Interviewer: What is the target?

Designer: A conjugal transfer protein, or possibly one domain of it. The site is largely a helix and its adjoining loop, mixing charged, polar and hydrophobic side chains.

Interviewer: The target sequence is: MEDKQILLDNISKVHTTEMGIDRIKKNLKLNTNDVVEFCKNKILDKNCNIYKQGKNWYCEIDNIKITINSYSYTIITAHLIK

The starting nanobody is: QVQLQESGGGLVMTGGSLRLSCAVSGRLAEYLTVAWFRQAPGKEREFVSGMIWFDGSTYSADSVKDRFTISRDKTKNTVYLQMNSLKPEDTAVYYCAAILGSSLRRLVKPEEYDYWGQGTQVTVSS

Predicted structure:
Amino acid sequence: MEDKQILLDNISKVHTTEMGIDRIKKNLKLNTNDVVEFCKNKILDKNCNIYKQGKNWYCEIDNIKITINSYSYTIITAHLIK
Amino acid sequence: QVQLQESGGGLVMTGGSLRLSCAVSGRLAEYLTVAWFRQAPGKEREFVSGMIWFDGSTYSADSVKDRFTISRDKTKNTVYLQMNSLKPEDTAVYYCAAILGSSLRRLVKPEEYDYWGQGTQVTVSS
Repeated sequence: MEDKQILLDNISKVHTTEMGIDRIKKNLKLNTNDVVEFCKNKILDKNCNIYKQGKNWYCEIDNIKITINSYSYTIITAHLIK
Repeated sequence: QVQLQESGGGLVMTGGSLRLSCAVSGRLAEYLTVAWFRQAPGKEREFVSGMIWFDGSTYSADSVKDRFTISRDKTKNTVYLQMNSLKPEDTAVYYCAAILGSSLRRLVKPEEYDYWGQGTQVTVSS
């Protein structure tokens, strides 16, 4: 709960790199380059399972797993769960 | 905190049209899914039409999809429900509801929505 609330309270800091945009778009098969806003929308959903393991938050919803560095709020990657 | 305020209800003749407005204010409004529900006396709230704000995707109940259109104005943070070809069975209190995130599986379930307006009465007379 505390970890989830920390991420949600700081959702505006969530970002990714140019390479991250390309990787996430490809991995999730998105039609938009606005991949950060897509991920924020998923993270904010109350059914998103958010947990911290090591330095990263993991956010799971709709067969998607989003990995975020907890110090920088950088989306490292996102992919479909099989 | 998200706040919703409906307007635009009233009395209209069968075959007529109304446009409802739902003014949205508060934190993170751009990440909302917004939907219209309606409740006739003695009945459960039922889903009418909904929109995922992020991508503009819309969904409508089969009973209204040919007559009602949901839309938005990003500059006014307002969601609209255009209701055409109104019938007496459309008489109900119409509610605007919202939830953070995109909820493809939960769009039609009123219990999944955390924010509600006060409702606006629509009465369709013969």

How should we read the results?

Designer: Structures and binding outcomes are all computed, with no experiment behind them. Mutations are always in the binder, and numbering is sequential along each chain, without an antibody scheme.

Interviewer: True or false: L32V+I52V is predicted to outperform the starting design.

Designer: True, and it becomes the current lead. Neither position, in CDR1 and CDR2 respectively, touches the target steadily before or after. Binder Tyr31 even loses its hydrogen bond and packing with target Glu37, so the contacts don't explain the gain.

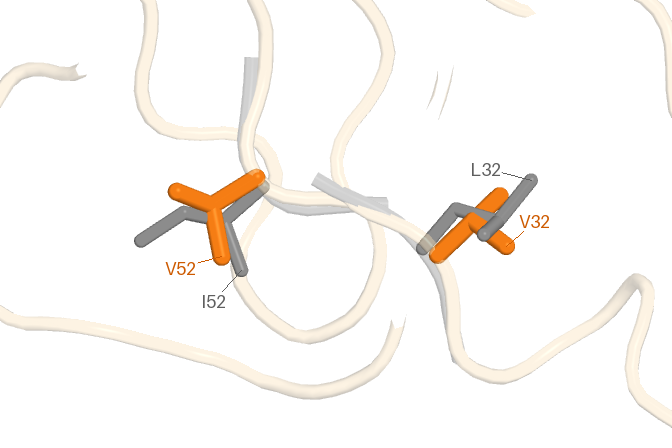
L32V+I52V, with old side chains gray and new ones orange; no target residue, blue in these close-ups, is near enough to be drawn. These views use one predicted model apiece and draw its polar contacts as dashes; the discussion ignores those that don't recur across predictions.

Interviewer: Does Y31W+G101M gain or lose predicted affinity against the current lead?

Designer: It loses heavily. Binder Tyr31 rests on target Lys40 and Leu44, while CDR3's Gly101 grazes target Asn41, Leu44 and Asp45. The variant has no reliable placement. Added bulk may be responsible, at either position or both.

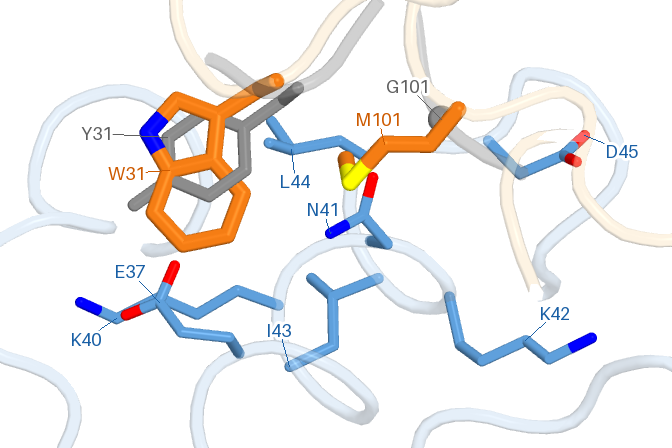
Y31W+G101M laid onto the earlier pose, with target Glu37 and Lys40 through Asp45.

Interviewer: What is the modelled net effect of L100E+D114Y?

Designer: A large loss, with no dependable binding arrangement. In CDR3, Leu100 lightly touches target Leu44, Asp45 and Lys46, and Asp114 forms a salt bridge with that lysine. The pair removes the bridging charge and puts an acid near the target's Asp45; either could hurt.

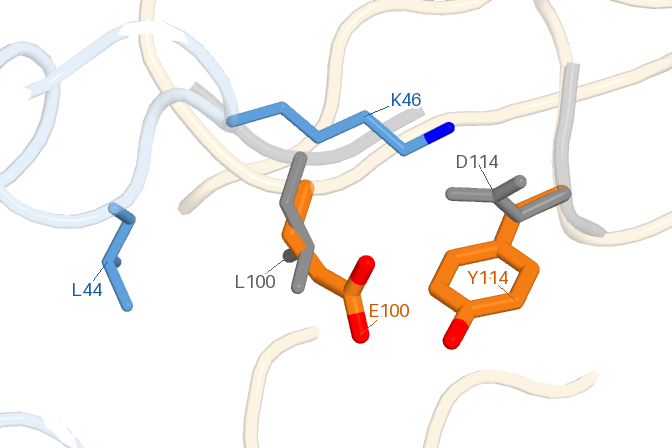
L100E+D114Y laid onto the earlier pose, with target Leu44 and Lys46.

Interviewer: Is the binder improved by S102G?

Designer: In the predictions, yes, and it becomes the current lead. This CDR3 position trades a backbone hydrogen bond with target Asn41 for one to target Asp45. Binder Ser103 gains a hydrogen bond to target Lys42, and binder Tyr31 recovers its contacts with target Glu37. Glycine's flexibility may let the loop settle better.

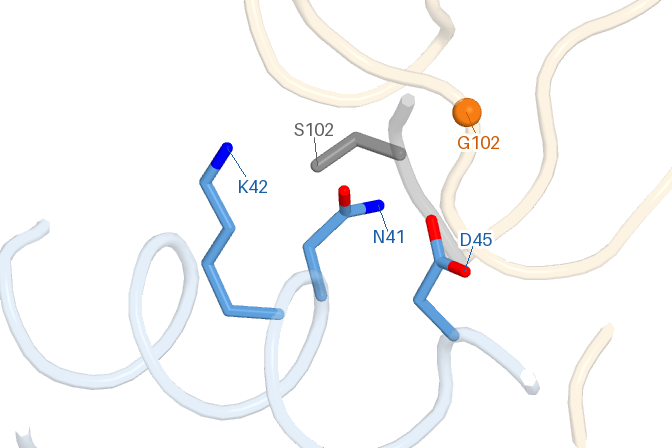
S102G with target Asn41, Lys42 and Asp45.

Interviewer: True or false: R27F is expected to outperform the current lead.

Designer: False, it falls far behind. CDR1's Arg27 only brushes target Leu8, Asp9 and Ile11, yet with phenylalanine the complex cannot be placed confidently. Such light contacts hardly explain so large a loss.

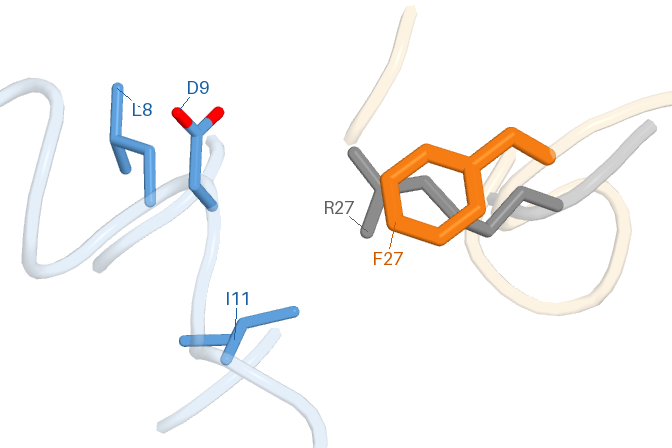
R27F with target Leu8, Asp9 and Ile11.

Interviewer: Does Y31H+S57T+I99V gain or lose computed affinity?

Designer: It gains, and all three are carried forward. Binder His31 keeps the packing on target Lys40 and Leu44 but gives up tyrosine's contacts with Glu37 and Asn41. Target Asn41 now packs against binder Phe54 and hydrogen-bonds to the backbones of binder Gly101 and Ser103, though Ser103 loses a hydrogen bond to target Lys42. Binder position 57 still makes no steady contact, and 99 still skims target Lys46. This design alone can't divide the credit.

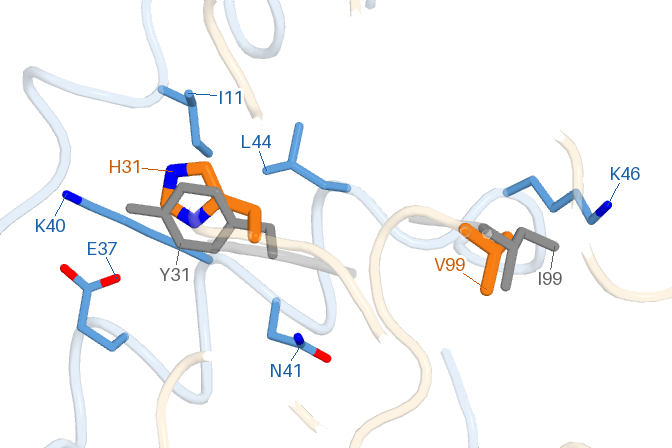
Y31H+I99V with target Ile11, Glu37, Lys40, Asn41, Leu44 and Lys46.

Interviewer: What is the predicted net effect of L28T?

Designer: A large loss. CDR1's Leu28 packs against target Leu44, which the shorter, more polar threonine scarcely reaches. Binder Phe54 also loses its packing on target Asn41, and binder Ser103 its backbone bonds to target Asn41 and Lys42. Leucine may help seat the neighboring loops.

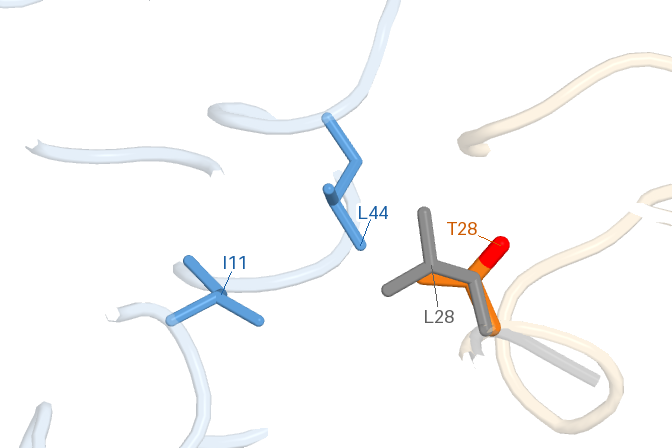
L28T with target Ile11 and Leu44.

Interviewer: Is the binder improved by G102N+L104I?

Designer: It appears not; modelled binding worsens greatly. Binder Asn102 packs on target Asn41 and Lys42 and makes a backbone bond to Lys42, replacing glycine's bonds to Asn41 and Asp45. Binder position 104 moves from target Phe38 to Asp62. Target Asn41 gains a hydrogen bond from binder His31 but loses its contacts with binder Phe54, Gly101 and Ser103. CDR3 seems to shift unfavorably, through either mutation or both.

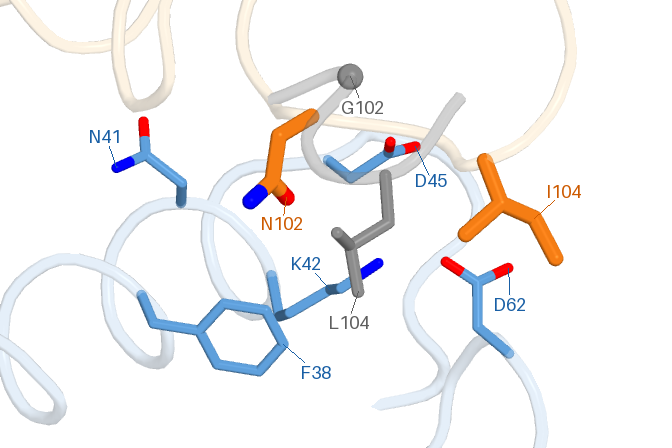
G102N+L104I with target Phe38, Asn41, Lys42, Asp45 and Asp62.

Interviewer: True or false: L104N is predicted to outperform the current lead.

Designer: True, and it takes over. Binder Leu104 packs on target Phe38, whereas asparagine just grazes Phe38 and Lys42. Binder His31 gains a hydrogen bond to target Glu37, and binder Arg105 no longer sits near the like-charged target Lys42. Those shifts may outweigh the lost packing and a new close approach between binder Glu30 and target Glu37.

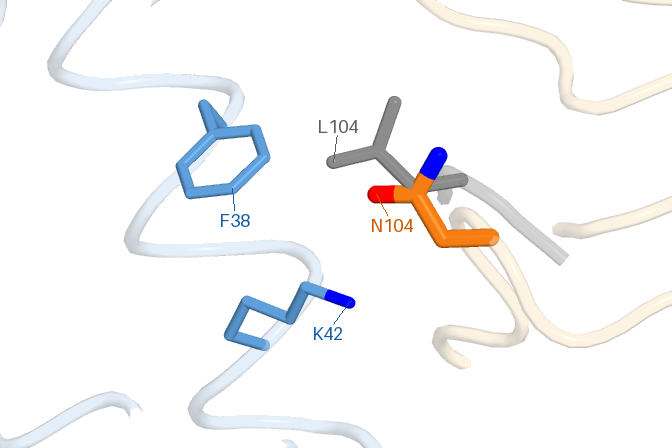
L104N with target Phe38 and Lys42.

Interviewer: Does R27A+L28P+F54L gain or lose expected affinity?

Designer: It loses. Binder Ala27 drops arginine's light contacts, while binder Pro28 packs on target Leu44, where leucine in the current lead only brushes target Ile11. In CDR2, Leu54 keeps target Glu37 and Asn41 but loses Phe38, and binder His31 adds packing on Glu37 and Asn41. The missing aromatic contact could matter, but it isn't tested alone.

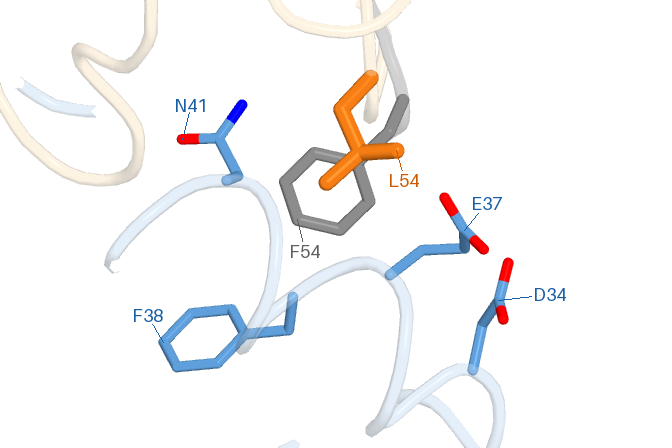
F54L with target Asp34, Glu37, Phe38 and Asn41.

Interviewer: What is the computed net effect of G101Q?

Designer: A large loss. Binder Gly101 hydrogen-bonds through its backbone to target Asn41, and with glutamine no convincing complex emerges. That close approach probably leaves little room for a side chain, or needs a backbone shape that glycine adopts easily.

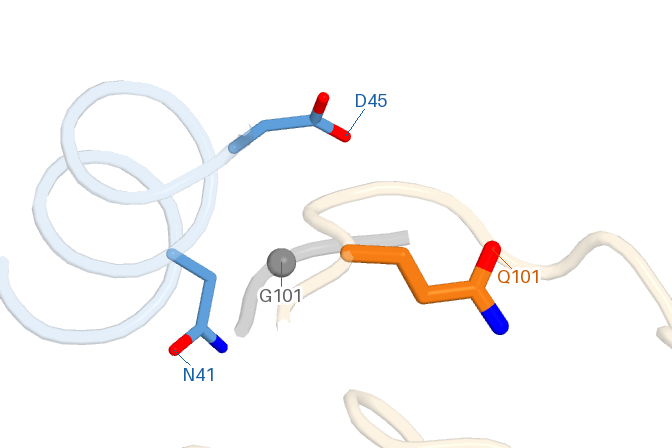
G101Q with target Asn41 and Asp45.

Interviewer: Is the binder improved by L100K?

Designer: It appears not; predicted binding is much worse. Lysine packs on target Leu44 as leucine does. Binder Leu28 even gains packing on target Ile11 and Leu44, and binder His31 on target Glu37. The contacts don't account for the drop, though a charge beside a hydrophobic residue may be costly.

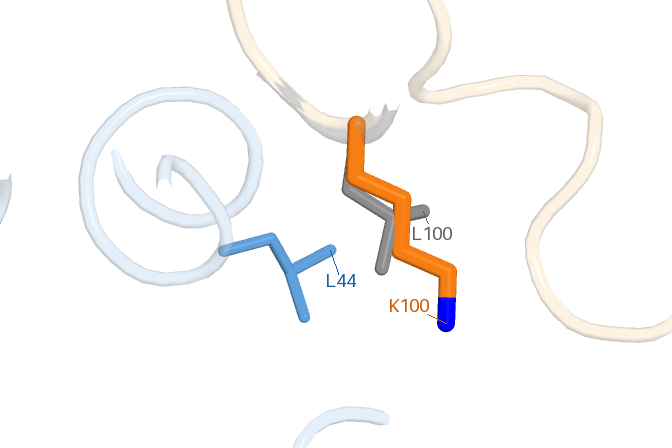
L100K with target Leu44.

Interviewer: True or false: R27K+G102P is expected to outperform the current lead.

Designer: False, it does far worse, and its placement is uncertain. Lysine keeps the charge of binder Arg27, which skims target Leu8, Asp9 and Ile11. Proline stiffens the loop and lacks a backbone NH, so it could disrupt binder Gly102's bond to target Asp45. That is a plausible cause, but the mutations aren't separated.

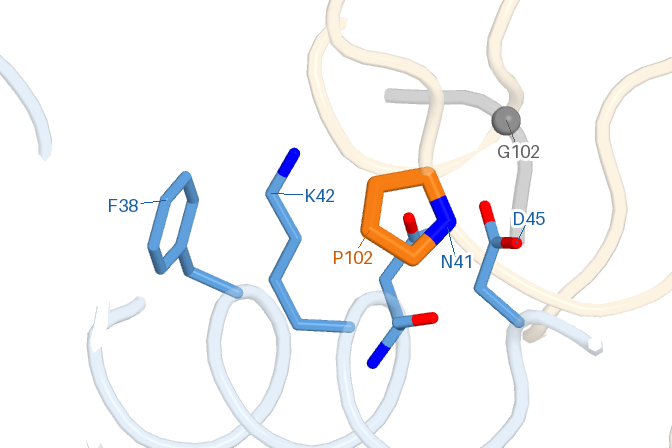
G102P laid onto the earlier pose, with target Phe38, Asn41, Lys42 and Asp45.

Interviewer: Does G101Y+G102R gain or lose modelled affinity?

Designer: It loses sharply, with no trustworthy arrangement on the target. The two binder glycines make backbone bonds to target Asn41 and Asp45 respectively, and large side chains probably obstruct that fit.

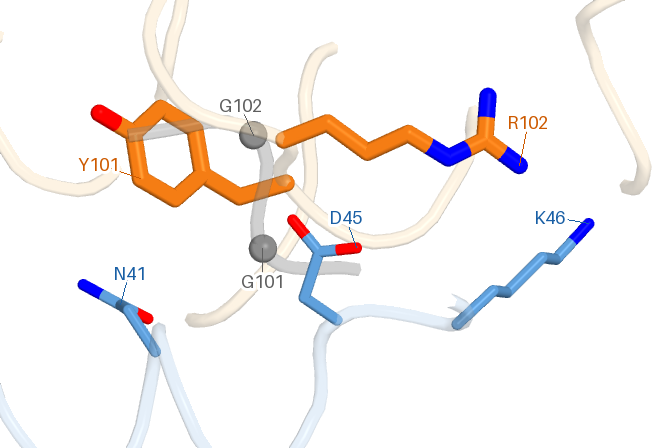
G101Y+G102R with target Asn41, Asp45 and Lys46.

Interviewer: What is the predicted net effect of F54W?

Designer: Essentially none, so the current lead stays. Tryptophan keeps the packing on target Glu37, Phe38 and Asn41 and adds target Thr32, while binder Leu28 gains target Leu44. However, binder His31 loses its bond to target Glu37, and binder Arg105 its packing on target Asn47. The changes may cancel.

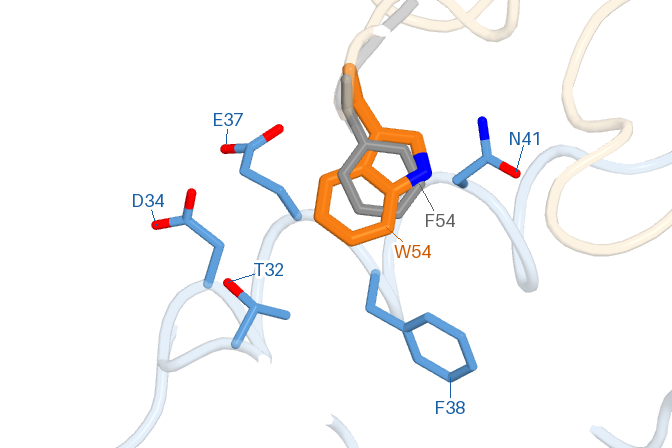
F54W with target Thr32, Asp34, Glu37, Phe38 and Asn41.

Interviewer: Is the binder improved by L100T+G101H?

Designer: It appears not; computed binding falls steeply, leaving no reliable placement. The pair replaces both the binder leucine lying on target Leu44 and the glycine bonded to target Asn41. Each position is sensitive on its own, so either could be responsible.

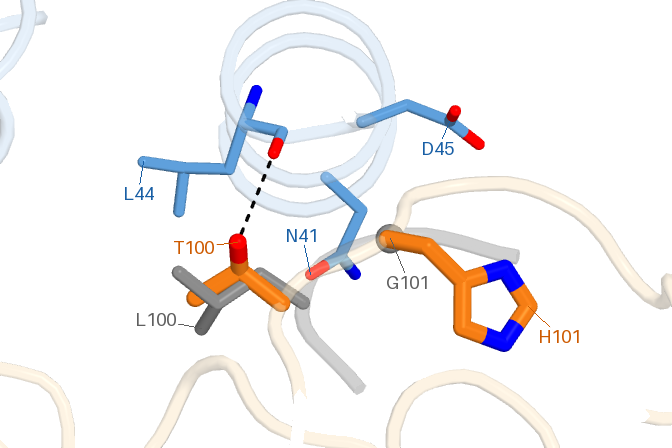
L100T+G101H with target Asn41, Leu44 and Asp45.

Interviewer: True or false: H31Y is predicted to outperform the current lead.

Designer: False, it underperforms. Tyrosine keeps histidine's contacts and adds packing on target Glu37 and Asn41, plus a backbone bond to Asn41. Binder Leu28 gains target Leu44. But binder Phe54 loses target Asn41, and binder Ser103 swaps its backbone bonds to target Asn41 and Lys42 for another hydrogen bond to Lys42. The smaller histidine may leave the other loops better access to the helix.

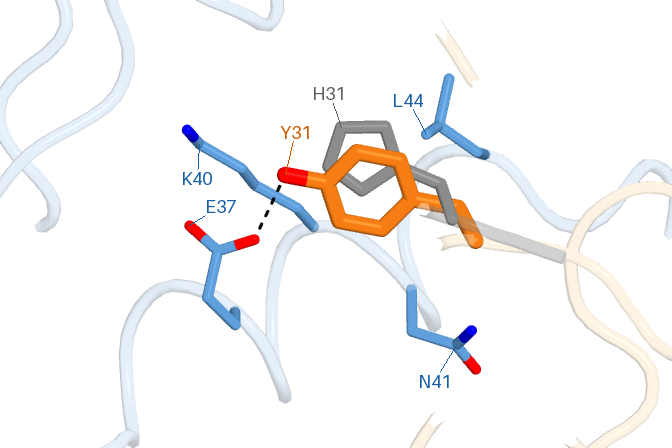
H31Y with target Glu37, Lys40, Asn41 and Leu44.

Interviewer: Which design is best overall?

Designer: The one carrying Y31H+L32V+I52V+S57T+I99V+S102G+L104N. Its modelled interface is confident, and its predicted binding is far better than the starting design's.

Its sequence is: QVQLQESGGGLVMTGGSLRLSCAVSGRLAEHVTVAWFRQAPGKEREFVSGMVWFDGTTYSADSVKDRFTISRDKTKNTVYLQMNSLKPEDTAVYYCAAVLGGSNRRLVKPEEYDYWGQGTQVTVSS

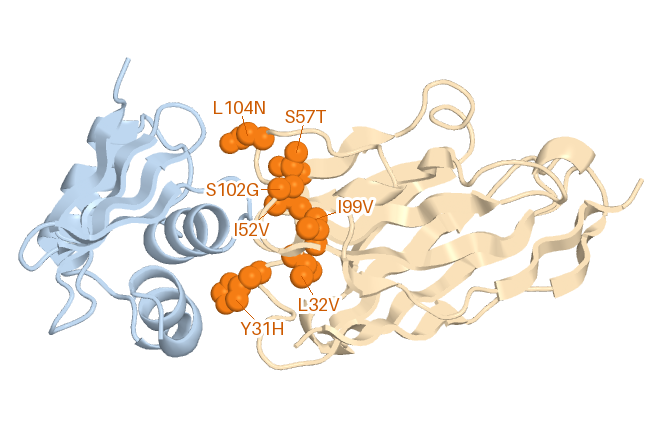
The whole final complex, with the target pale blue, the binder pale orange and side chains that differ from the start as orange spheres.

Interviewer: What does this target want from a binder?

Designer: The predictions favor a close backbone fit, with binder Gly101, Gly102 and Ser103 hydrogen-bonding to target Asn41, Asp45 and Lys42. Around that, they favor histidine at binder position 31 against target Glu37, Lys40 and Leu44, an aromatic ring at 54 over target Phe38, leucine at 100 on target Leu44, and asparagine over leucine at 104. Salt bridges join binder Arg105 to target Asp45 and Asp62, and binder Asp114 to target Lys46, though neither binder residue is tested alone.

They disfavor bulk at binder positions 101 and 102, a charge at 100, phenylalanine for Arg27 and threonine for Leu28. Extra contacts at one residue are no guarantee of better predicted binding, especially when neighboring loops lose theirs.